Reading the interface between a nanobody and tRNA 2-thiouridine synthesizing protein A

The surface this nanobody covers has two parts: a stretch of beta strand that runs from leucines into polar and acidic residues, and the loop at the start of the chain. Both belong to the target, tRNA 2-thiouridine synthesizing protein A from Gammaproteobacteria. All structures and binding effects described here are computed, and none has been measured.

Target sequence: MSDLSISPQVHLNTRGLYCPDPIMMLRQAIRKLNAGEVVEVIATDPSTSWDIPRFCTHMNHELLLQEEQLDEHRKKNYRYLVRKGGA

Starting nanobody: EVQLVESGGGLVKPGGSLRLSCAASGRTPSIGTMAWFRQAPGKEREFVSAITRDGLGRYADSVKGRFTISRDNAKNSLYLQMNSLRAEDTAVYYCAARPSPVITNTESFYDYWGQGTLVTVSS

The two are predicted to dock like this:
Amino acid sequence: MSDLSISPQVHLNTRGLYCPDPIMMLRQAIRKLNAGEVVEVIATDPSTSWDIPRFCTHMNHELLLQEEQLDEHRKKNYRYLVRKGGA
Amino acid sequence: EVQLVESGGGLVKPGGSLRLSCAASGRTPSIGTMAWFRQAPGKEREFVSAITRDGLGRYADSVKGRFTISRDNAKNSLYLQMNSLRAEDTAVYYCAARPSPVITNTESFYDYWGQGTLVTVSS
Repeated sequence: MSDLSISPQVHLNTRGLYCPDPIMMLRQAIRKLNAGEVVEVIATDPSTSWDIPRFCTHMNHELLLQEEQLDEHRKKNYRYLVRKGGA
Repeated sequence: EVQLVESGGGLVKPGGSLRLSCAASGRTPSIGTMAWFRQAPGKEREFVSAITRDGLGRYADSVKGRFTISRDNAKNSLYLQMNSLRAEDTAVYYCAARPSPVITNTESFYDYWGQGTLVTVSS
């Protein structure tokens, strides 16, 4: 049984930013990674919940995790783990 | 569609073990991720564990190291091995499933739900 125990190479804090900034930051960060490496994205813009999955599908990257969490101010945050695809 | 039926709940003493099962039927090839949630009396339903078709798992911190999720794709079945049970593990345990292979702890992303199986941990 594999456990999702992943240490991302890059941590993107995009809280307070809106479309297109979170997706642009993800795109720029993933260009600098090697295939198989992972970037974590923290966002508050709800549009990321459909933009990031679409980006992963279109660019052939792997979305490993997509979940909601609450910060210390009881505001909803979105958390994503994206693994760079090979090609 | 997809139907989920849990079994294996019961009464167990603290420190004991139970194994829950969830049988899926219907359009089972469309299932990407399966999960266990639980709801204790008077509390909100909470994430326990999830597993992808490829066997990649995720656990809530409160159960990590004590619970093991597993999945048999050929039998369309999900399992939860619960060891070192504590009184606070007392809850109705729900099986859930979604088409996407993406792991999530967020219950609103799960499309299919079982009716639940009761686990009671008591002296």

Residues are numbered sequentially along each chain, not by an antibody scheme. At the start, the binder's CDR2 loop and nearby framework lie against target residues Met1 to Leu4, while its CDR3 loop follows the target strand from Leu63 to Glu68. Each round makes one or two replacements in the incumbent, the best design so far, and is compared with it.

Round 1. What happens with R58L/T106I, one replacement in CDR2 and one in CDR3?

Prediction: The variant ranks far higher and becomes the incumbent. Binder Arg58 lay against target Leu4 and Leu65 and formed a salt bridge with Glu67, but also sat near the target's positive Arg79. Leu58 rests on target Ser2 and Leu65. Binder Ile106 gives up threonine's hydrogen bond to the target's Glu68 backbone, keeps touching that residue and reaches Gln66 too.

Elsewhere, binder Ile103 gains contact with target Leu65, while the binder loses Gly57's backbone bond to Leu4, Lys64's salt bridge to Asp3 and Val102's contact with Gln66. Nonpolar packing and relief of charge repulsion plausibly outweigh those losses, though neither replacement can be credited alone.

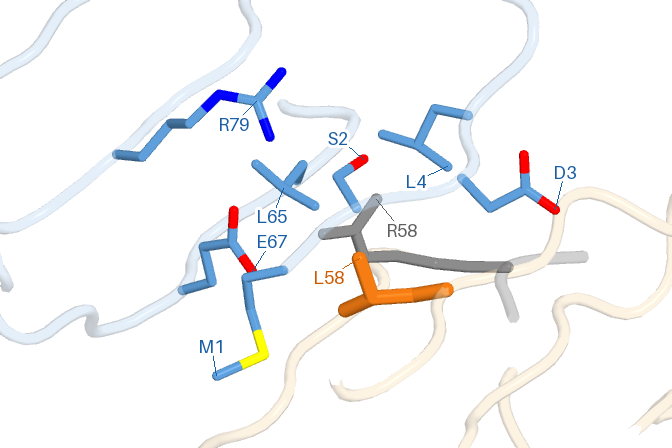
R58L, with the old side chain in gray, the new one in orange and target residues, including Ser2, Leu4, Leu65, Glu67 and Arg79, in blue. These views use one predicted model apiece and draw its polar contacts as dashes; the discussion ignores those that don't recur across predictions.

Round 2. How does Y59F, which removes a hydroxyl from CDR2, fare?

Prediction: Predicted binding is essentially unchanged, and the incumbent stays. Either ring only grazes target Ser2 and Asp3, so the hydroxyl appears to add little.

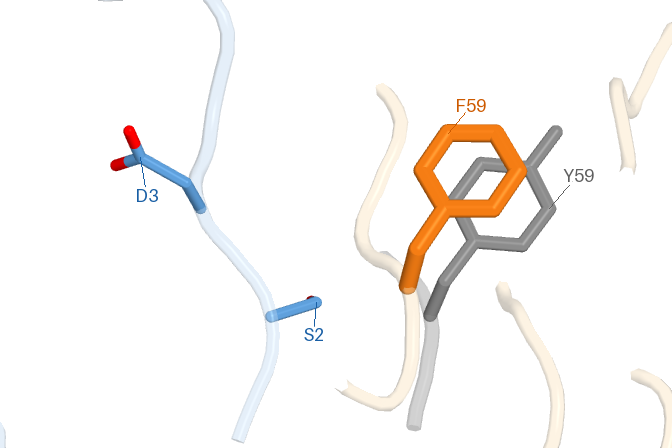
Y59F beside target Ser2 and Asp3.

Round 3. What follows from L58V/T104H, in CDR2 and CDR3?

Prediction: The pair is computed to be strongly unfavorable and is dropped. In the incumbent, Leu58 meets target Ser2 and Leu65, and Thr104 hydrogen-bonds to the backbone of target Gln66. The variant cannot be placed reliably, so its contacts are unknown. Valine may be too short, histidine too bulky, or both.

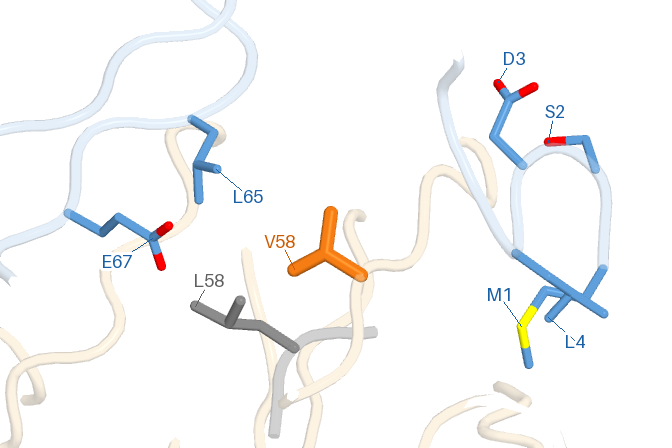
L58V among target residues including Ser2, Leu4 and Leu65.

Round 4. What do two aromatic side chains in CDR3, P101W/I106Y, do?

Prediction: This design ranks far lower. Binder Pro101 had only a glancing contact with target Leu64, whereas Ile106 lay against target Gln66 and Glu68. No trustworthy bound arrangement emerges for the variant. The large rings might crowd the strand, but their effects cannot be separated.

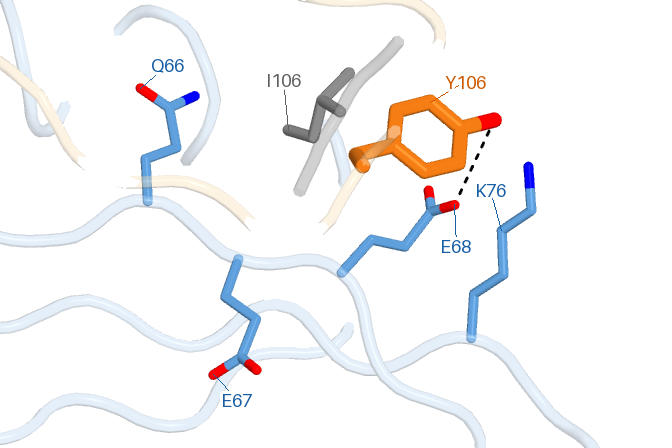
I106Y with target Gln66, Glu67, Glu68 and Lys76.

Round 5. Where does Y59N/N105T, spanning CDR2 and CDR3, rank?

Prediction: Far lower than the incumbent. Binder Asn105 rested against target Glu67 and hydrogen-bonded to the Glu68 backbone, while Tyr59 hardly met the target. The variant's position is uncertain. A shorter, branched threonine may miss that bond, although losing the ring at 59 could also matter.

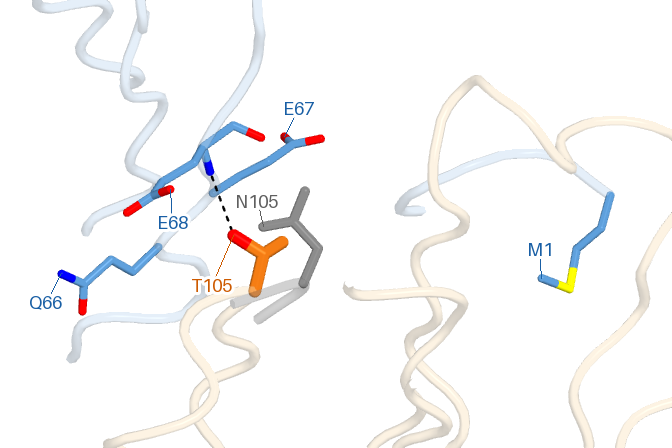
N105T near target Met1, Gln66, Glu67 and Glu68.

Round 6. What is the effect of N105F on its own?

Prediction: The predicted effect is strongly negative, so Asn105 remains. Phenylalanine is much larger, and its side chain cannot hydrogen-bond to the backbone of target Glu68. There is no dependable structure for this complex, but the single replacement suggests that asparagine's size and polar end suit the site.

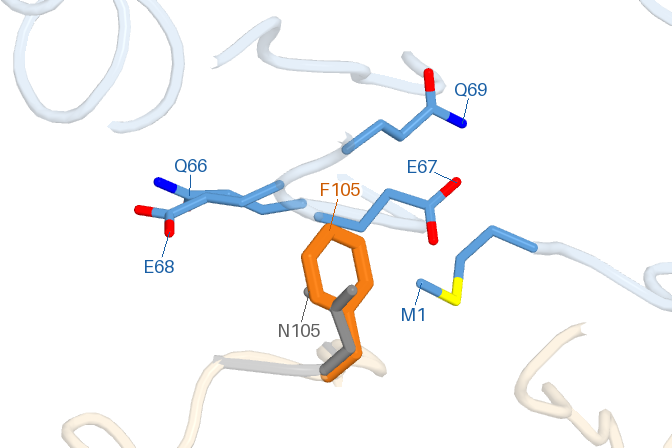
N105F laid onto the earlier design's pose, near target Gln66, Glu67 and Glu68.

Round 7. How does I103M, a methionine in CDR3, compare?

Prediction: It ranks about level with the incumbent, which keeps Ile103. Both residues form backbone hydrogen bonds with target Leu64 and Gln66 and lean on Leu65. Such main-chain pairing resembles that between strands of a sheet, and either flexible methionine or branched isoleucine seems able to support it.

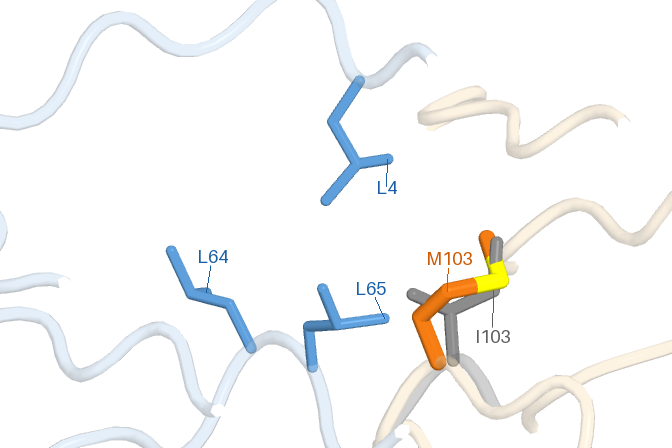
I103M with target Leu4, Leu64 and Leu65.

Round 8. What comes of L56I/N105R, in CDR2 and CDR3?

Prediction: Predicted binding is greatly reduced. Binder Leu56 touched target Leu4 and Ile6, but Ile56 reaches only Leu4. Binder Arg105 gains a salt bridge with target Glu67, yet loses the bond to the Glu68 backbone and approaches the target's Arg79. The nanobody also shifts, taking its Leu58 off target Leu65 and its Ile106 off Glu68. The new salt bridge apparently cannot repay all this, whichever replacement drives the shift.

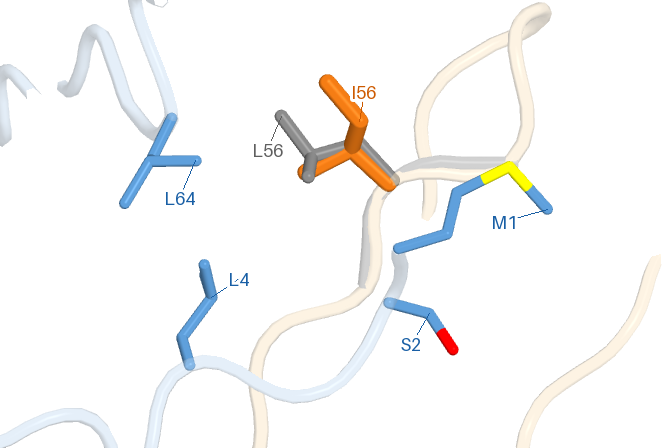
L56I with the old binder laid onto the new pose, near target Met1, Ser2, Leu4 and Leu64.

Round 9. What does P101A do in CDR3?

Prediction: The computed effect is neutral, and Pro101 is retained. Alanine, like proline, just brushes target Leu64, which suggests that the interface does not rely on the rigid ring.

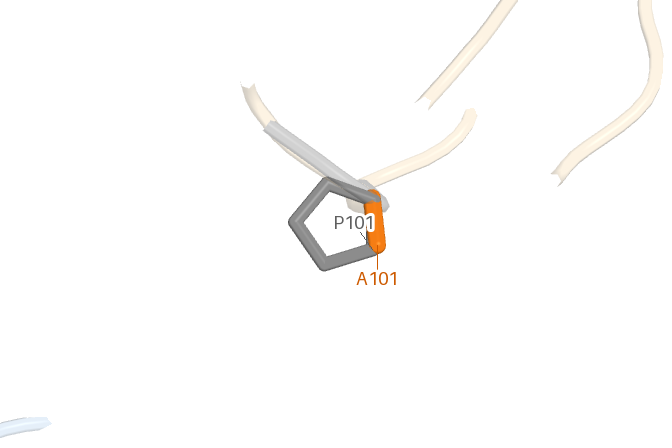
P101A, with no target residue close enough to be drawn.

Round 10. How does the complex respond to F109N, farther along CDR3?

Prediction: The replacement is predicted to destabilize it. Binder Phe109 lay against target Gln66, whereas Asn109 makes no lasting contact with the target. A broad ring can cover part of a glutamine side chain, and the smaller amide probably falls short.

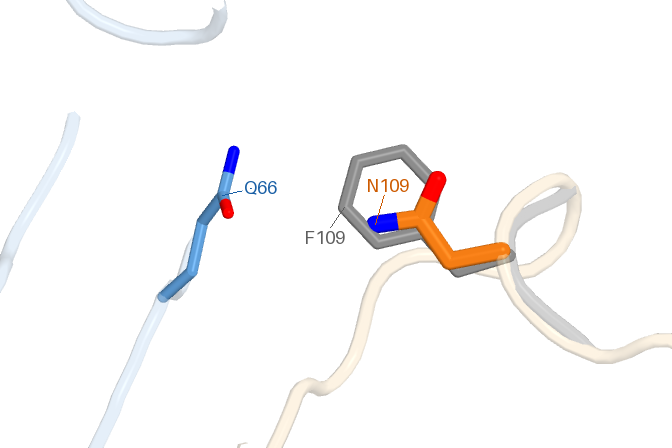
F109N beside target Gln66.

Round 11. What happens when G57A adds a methyl group to CDR2?

Prediction: The ranking hardly moves, and the incumbent keeps Gly57. Both residues sit at the fringe of target Asp3 and Leu4, where the methyl seems neither to clash nor to find useful packing.

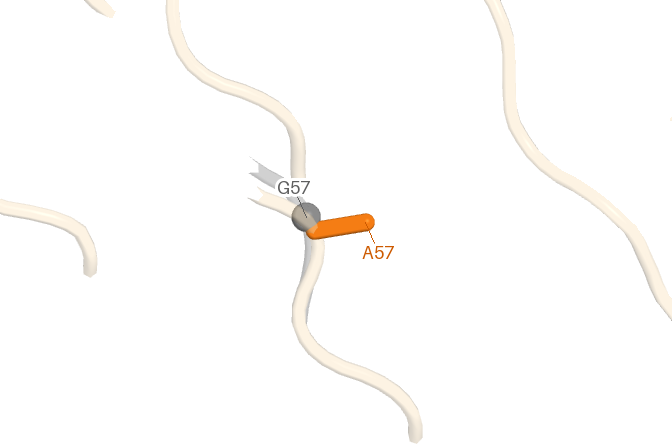
G57A, with no target residue near enough to appear.

Round 12. How do the neighboring CDR3 replacements I103F/T104R fare?

Prediction: Together they are computed to be highly unfavorable. Binder Ile103 paired with the backbone of target Leu64 and Gln66, and Thr104 also bonded to the Gln66 backbone. The variant finds no convincing placement. Larger side chains may prevent such a close approach to the strand, but either could be responsible.

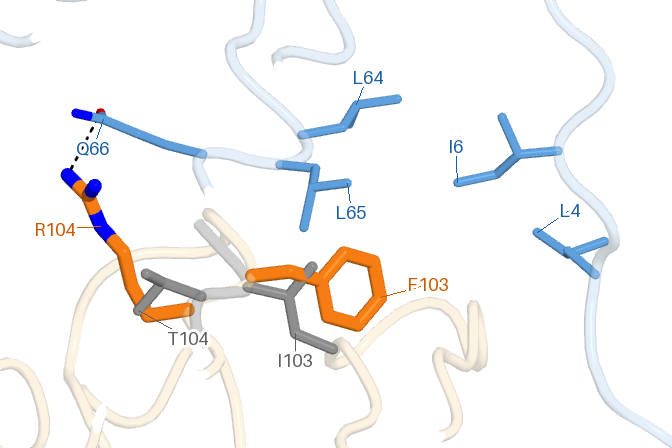
I103F/T104R with target Leu4, Ile6, Leu64, Leu65 and Gln66.

Round 13. What is the result of L56S/L58V, both in CDR2?

Prediction: The design ranks far lower. The binder's two leucines covered target Leu4, Ile6, Ser2 and Leu65. Serine and valine offer less nonpolar surface and less reach, a likely explanation, although their actual contacts are unresolved.

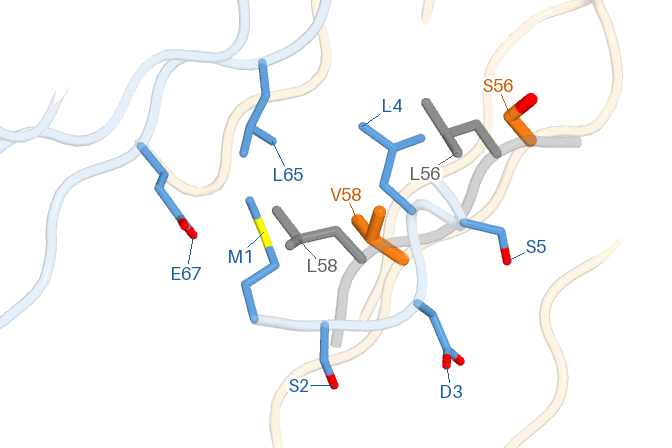
L56S/L58V near target residues including Ser2, Leu4, Ser5 and Leu65.

Round 14. What does V102T, exchanging a methyl for a hydroxyl in CDR3, bring?

Prediction: Predicted binding is improved, and this variant becomes the incumbent. Binder Val102 sat against target Leu63 and Leu65. Thr102 preserves that packing and adds a hydrogen bond to the Leu63 backbone. Threonine has nearly the shape of valine, so it probably gains the bond without disturbing the fit.

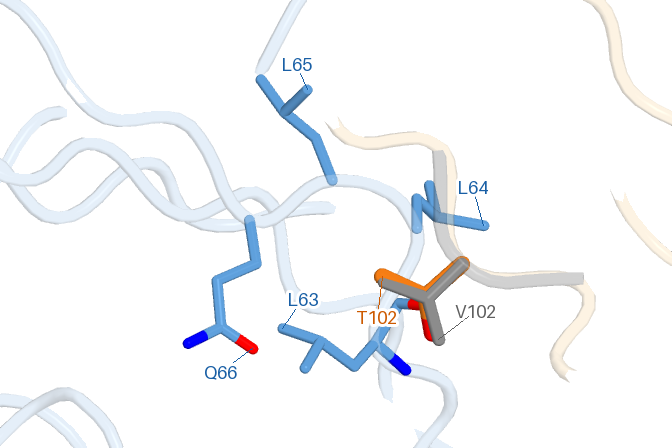
V102T with target Leu63, Leu64, Leu65 and Gln66.

Round 15. And T104V, the reverse exchange two residues along?

Prediction: It is predicted to destabilize the complex greatly, so Thr104 stays. Binder Val104 still touches target Gln66 but cannot make threonine's hydrogen bond to its backbone. With shape almost constant, the missing hydroxyl is the likely cause.

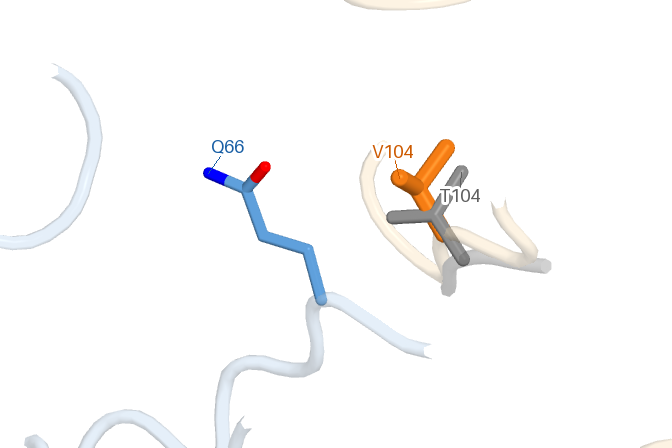
T104V beside target Gln66.

Round 16. How does L58Q/I103N, placing amides in CDR2 and CDR3, compare?

Prediction: The predicted effect is large and negative. In the incumbent, Leu58 and Ile103 both contact target Leu65, with Leu58 also meeting Ser2 and Ile103 now reaching Leu4. Polar amides presumably suit this largely nonpolar cluster poorly, but the variant's geometry is too uncertain to show how.

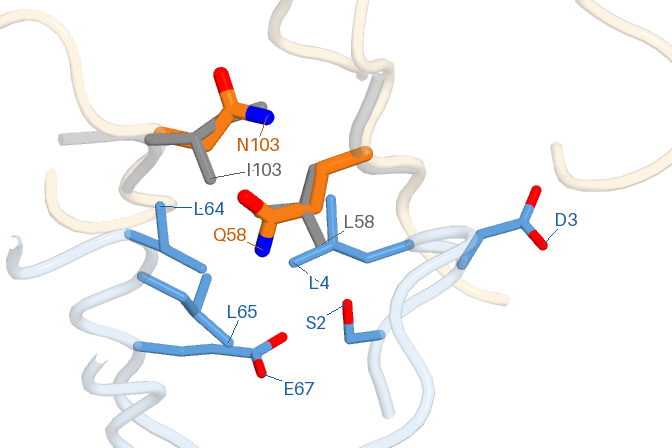
L58Q/I103N laid onto the earlier design's pose, near target Ser2, Leu4, Leu64 and Leu65.

Round 17. What does a positive charge in CDR3, I106K, do?

Prediction: The variant ranks lower. Binder Lys106 stays against target Glu68 and forms a salt bridge with it, but lacks isoleucine's contact with Gln66. Charged groups must shed water to pair, so the bridge may be worth less than the packing it replaces.

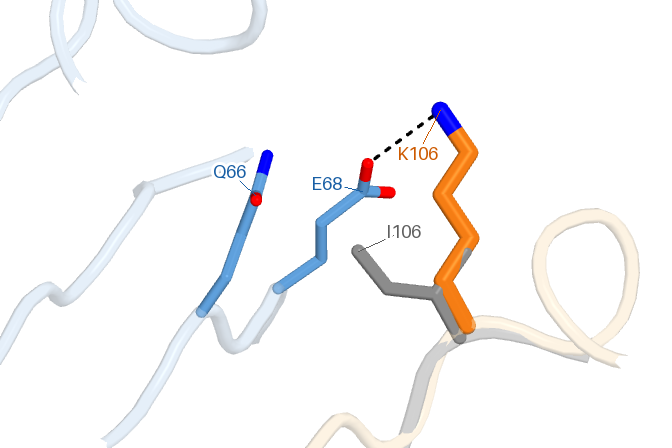
I106K with target Gln66 and Glu68.

Round 18. How does L58Q fare by itself?

Prediction: Predicted binding is sharply reduced, and Leu58 is kept. Again the nanobody has no well-defined position on the target. Glutamine here is thus enough for a large loss, perhaps because it replaces leucine's nonpolar contact with target Leu65 poorly. The separate effect of I103N in round 16 remains unknown.

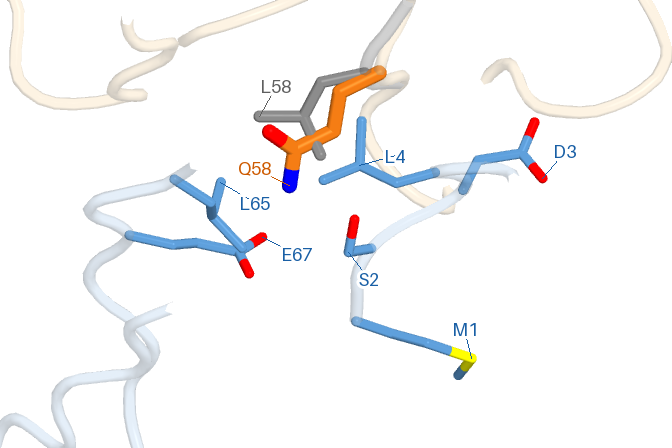
L58Q laid onto the earlier design's pose, near target Ser2, Leu4, Leu65 and Glu67.

Round 19. What follows from T102E/T104D, two acidic residues in CDR3?

Prediction: The pair ranks far lower, leaving the incumbent in place. The binder's threonines bonded to the backbones of target Leu63 and Gln66. Carboxylates cannot donate hydrogen bonds as hydroxyls do, and they bring negative charge toward a strand bearing Glu67 and Glu68. Without a reliable model of the variant, both explanations are tentative.

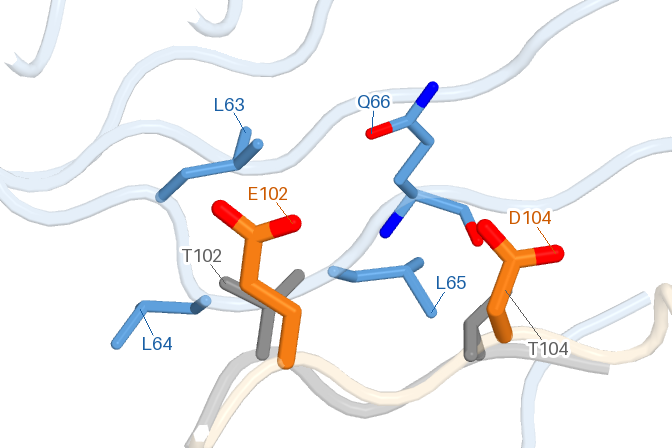
T102E/T104D laid onto the earlier design's pose, with target Leu63, Leu64, Leu65 and Gln66.

The best design overall is the round 14 variant, which carries R58L/V102T/T106I. It ranks far higher than the start, and its interface is predicted with moderate confidence.

Final sequence: EVQLVESGGGLVKPGGSLRLSCAASGRTPSIGTMAWFRQAPGKEREFVSAITRDGLGLYADSVKGRFTISRDNAKNSLYLQMNSLRAEDTAVYYCAARPSPTITNIESFYDYWGQGTLVTVSS

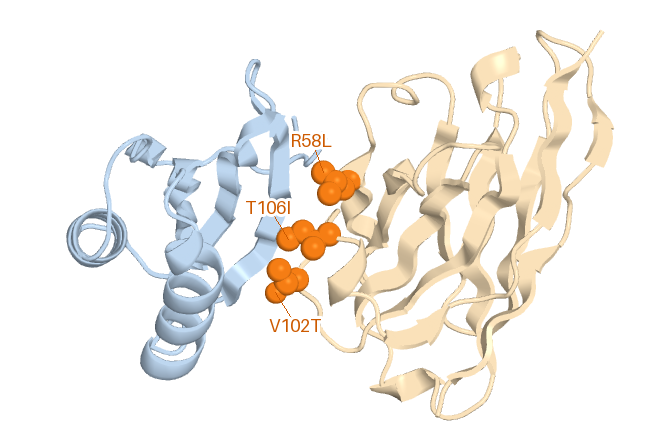
The whole final complex, with the target in pale blue, the binder in pale orange and side chains that differ from the start as orange spheres.

Against this target, the predictions favor a CDR3 that follows the strand closely and bonds to its backbone. Binder position 103 pairs main chain to main chain and accepts isoleucine or methionine. Around it, compact polar side chains are preferred: Thr102, Thr104 and Asn105 reach the backbones of target Leu63, Gln66 and Glu68, respectively. Nonpolar side chains supply packing, with binder Leu58 on target Ser2 and Leu65, and binder Ile106 and Phe109 on target Gln66. Binder Leu56 covers target Leu4 and Ile6, though it is never varied alone. Binder positions 57, 59 and 101 tolerate the modest single replacements tried, without gain.

The predictions argue against removing the hydroxyl at binder position 104, placing a bulky ring at 105, or putting polar amides at 58 or 109. They also discourage trading packing or backbone bonds for charge pairs, since the variants that gain a salt bridge to target Glu67 or Glu68 both rank lower.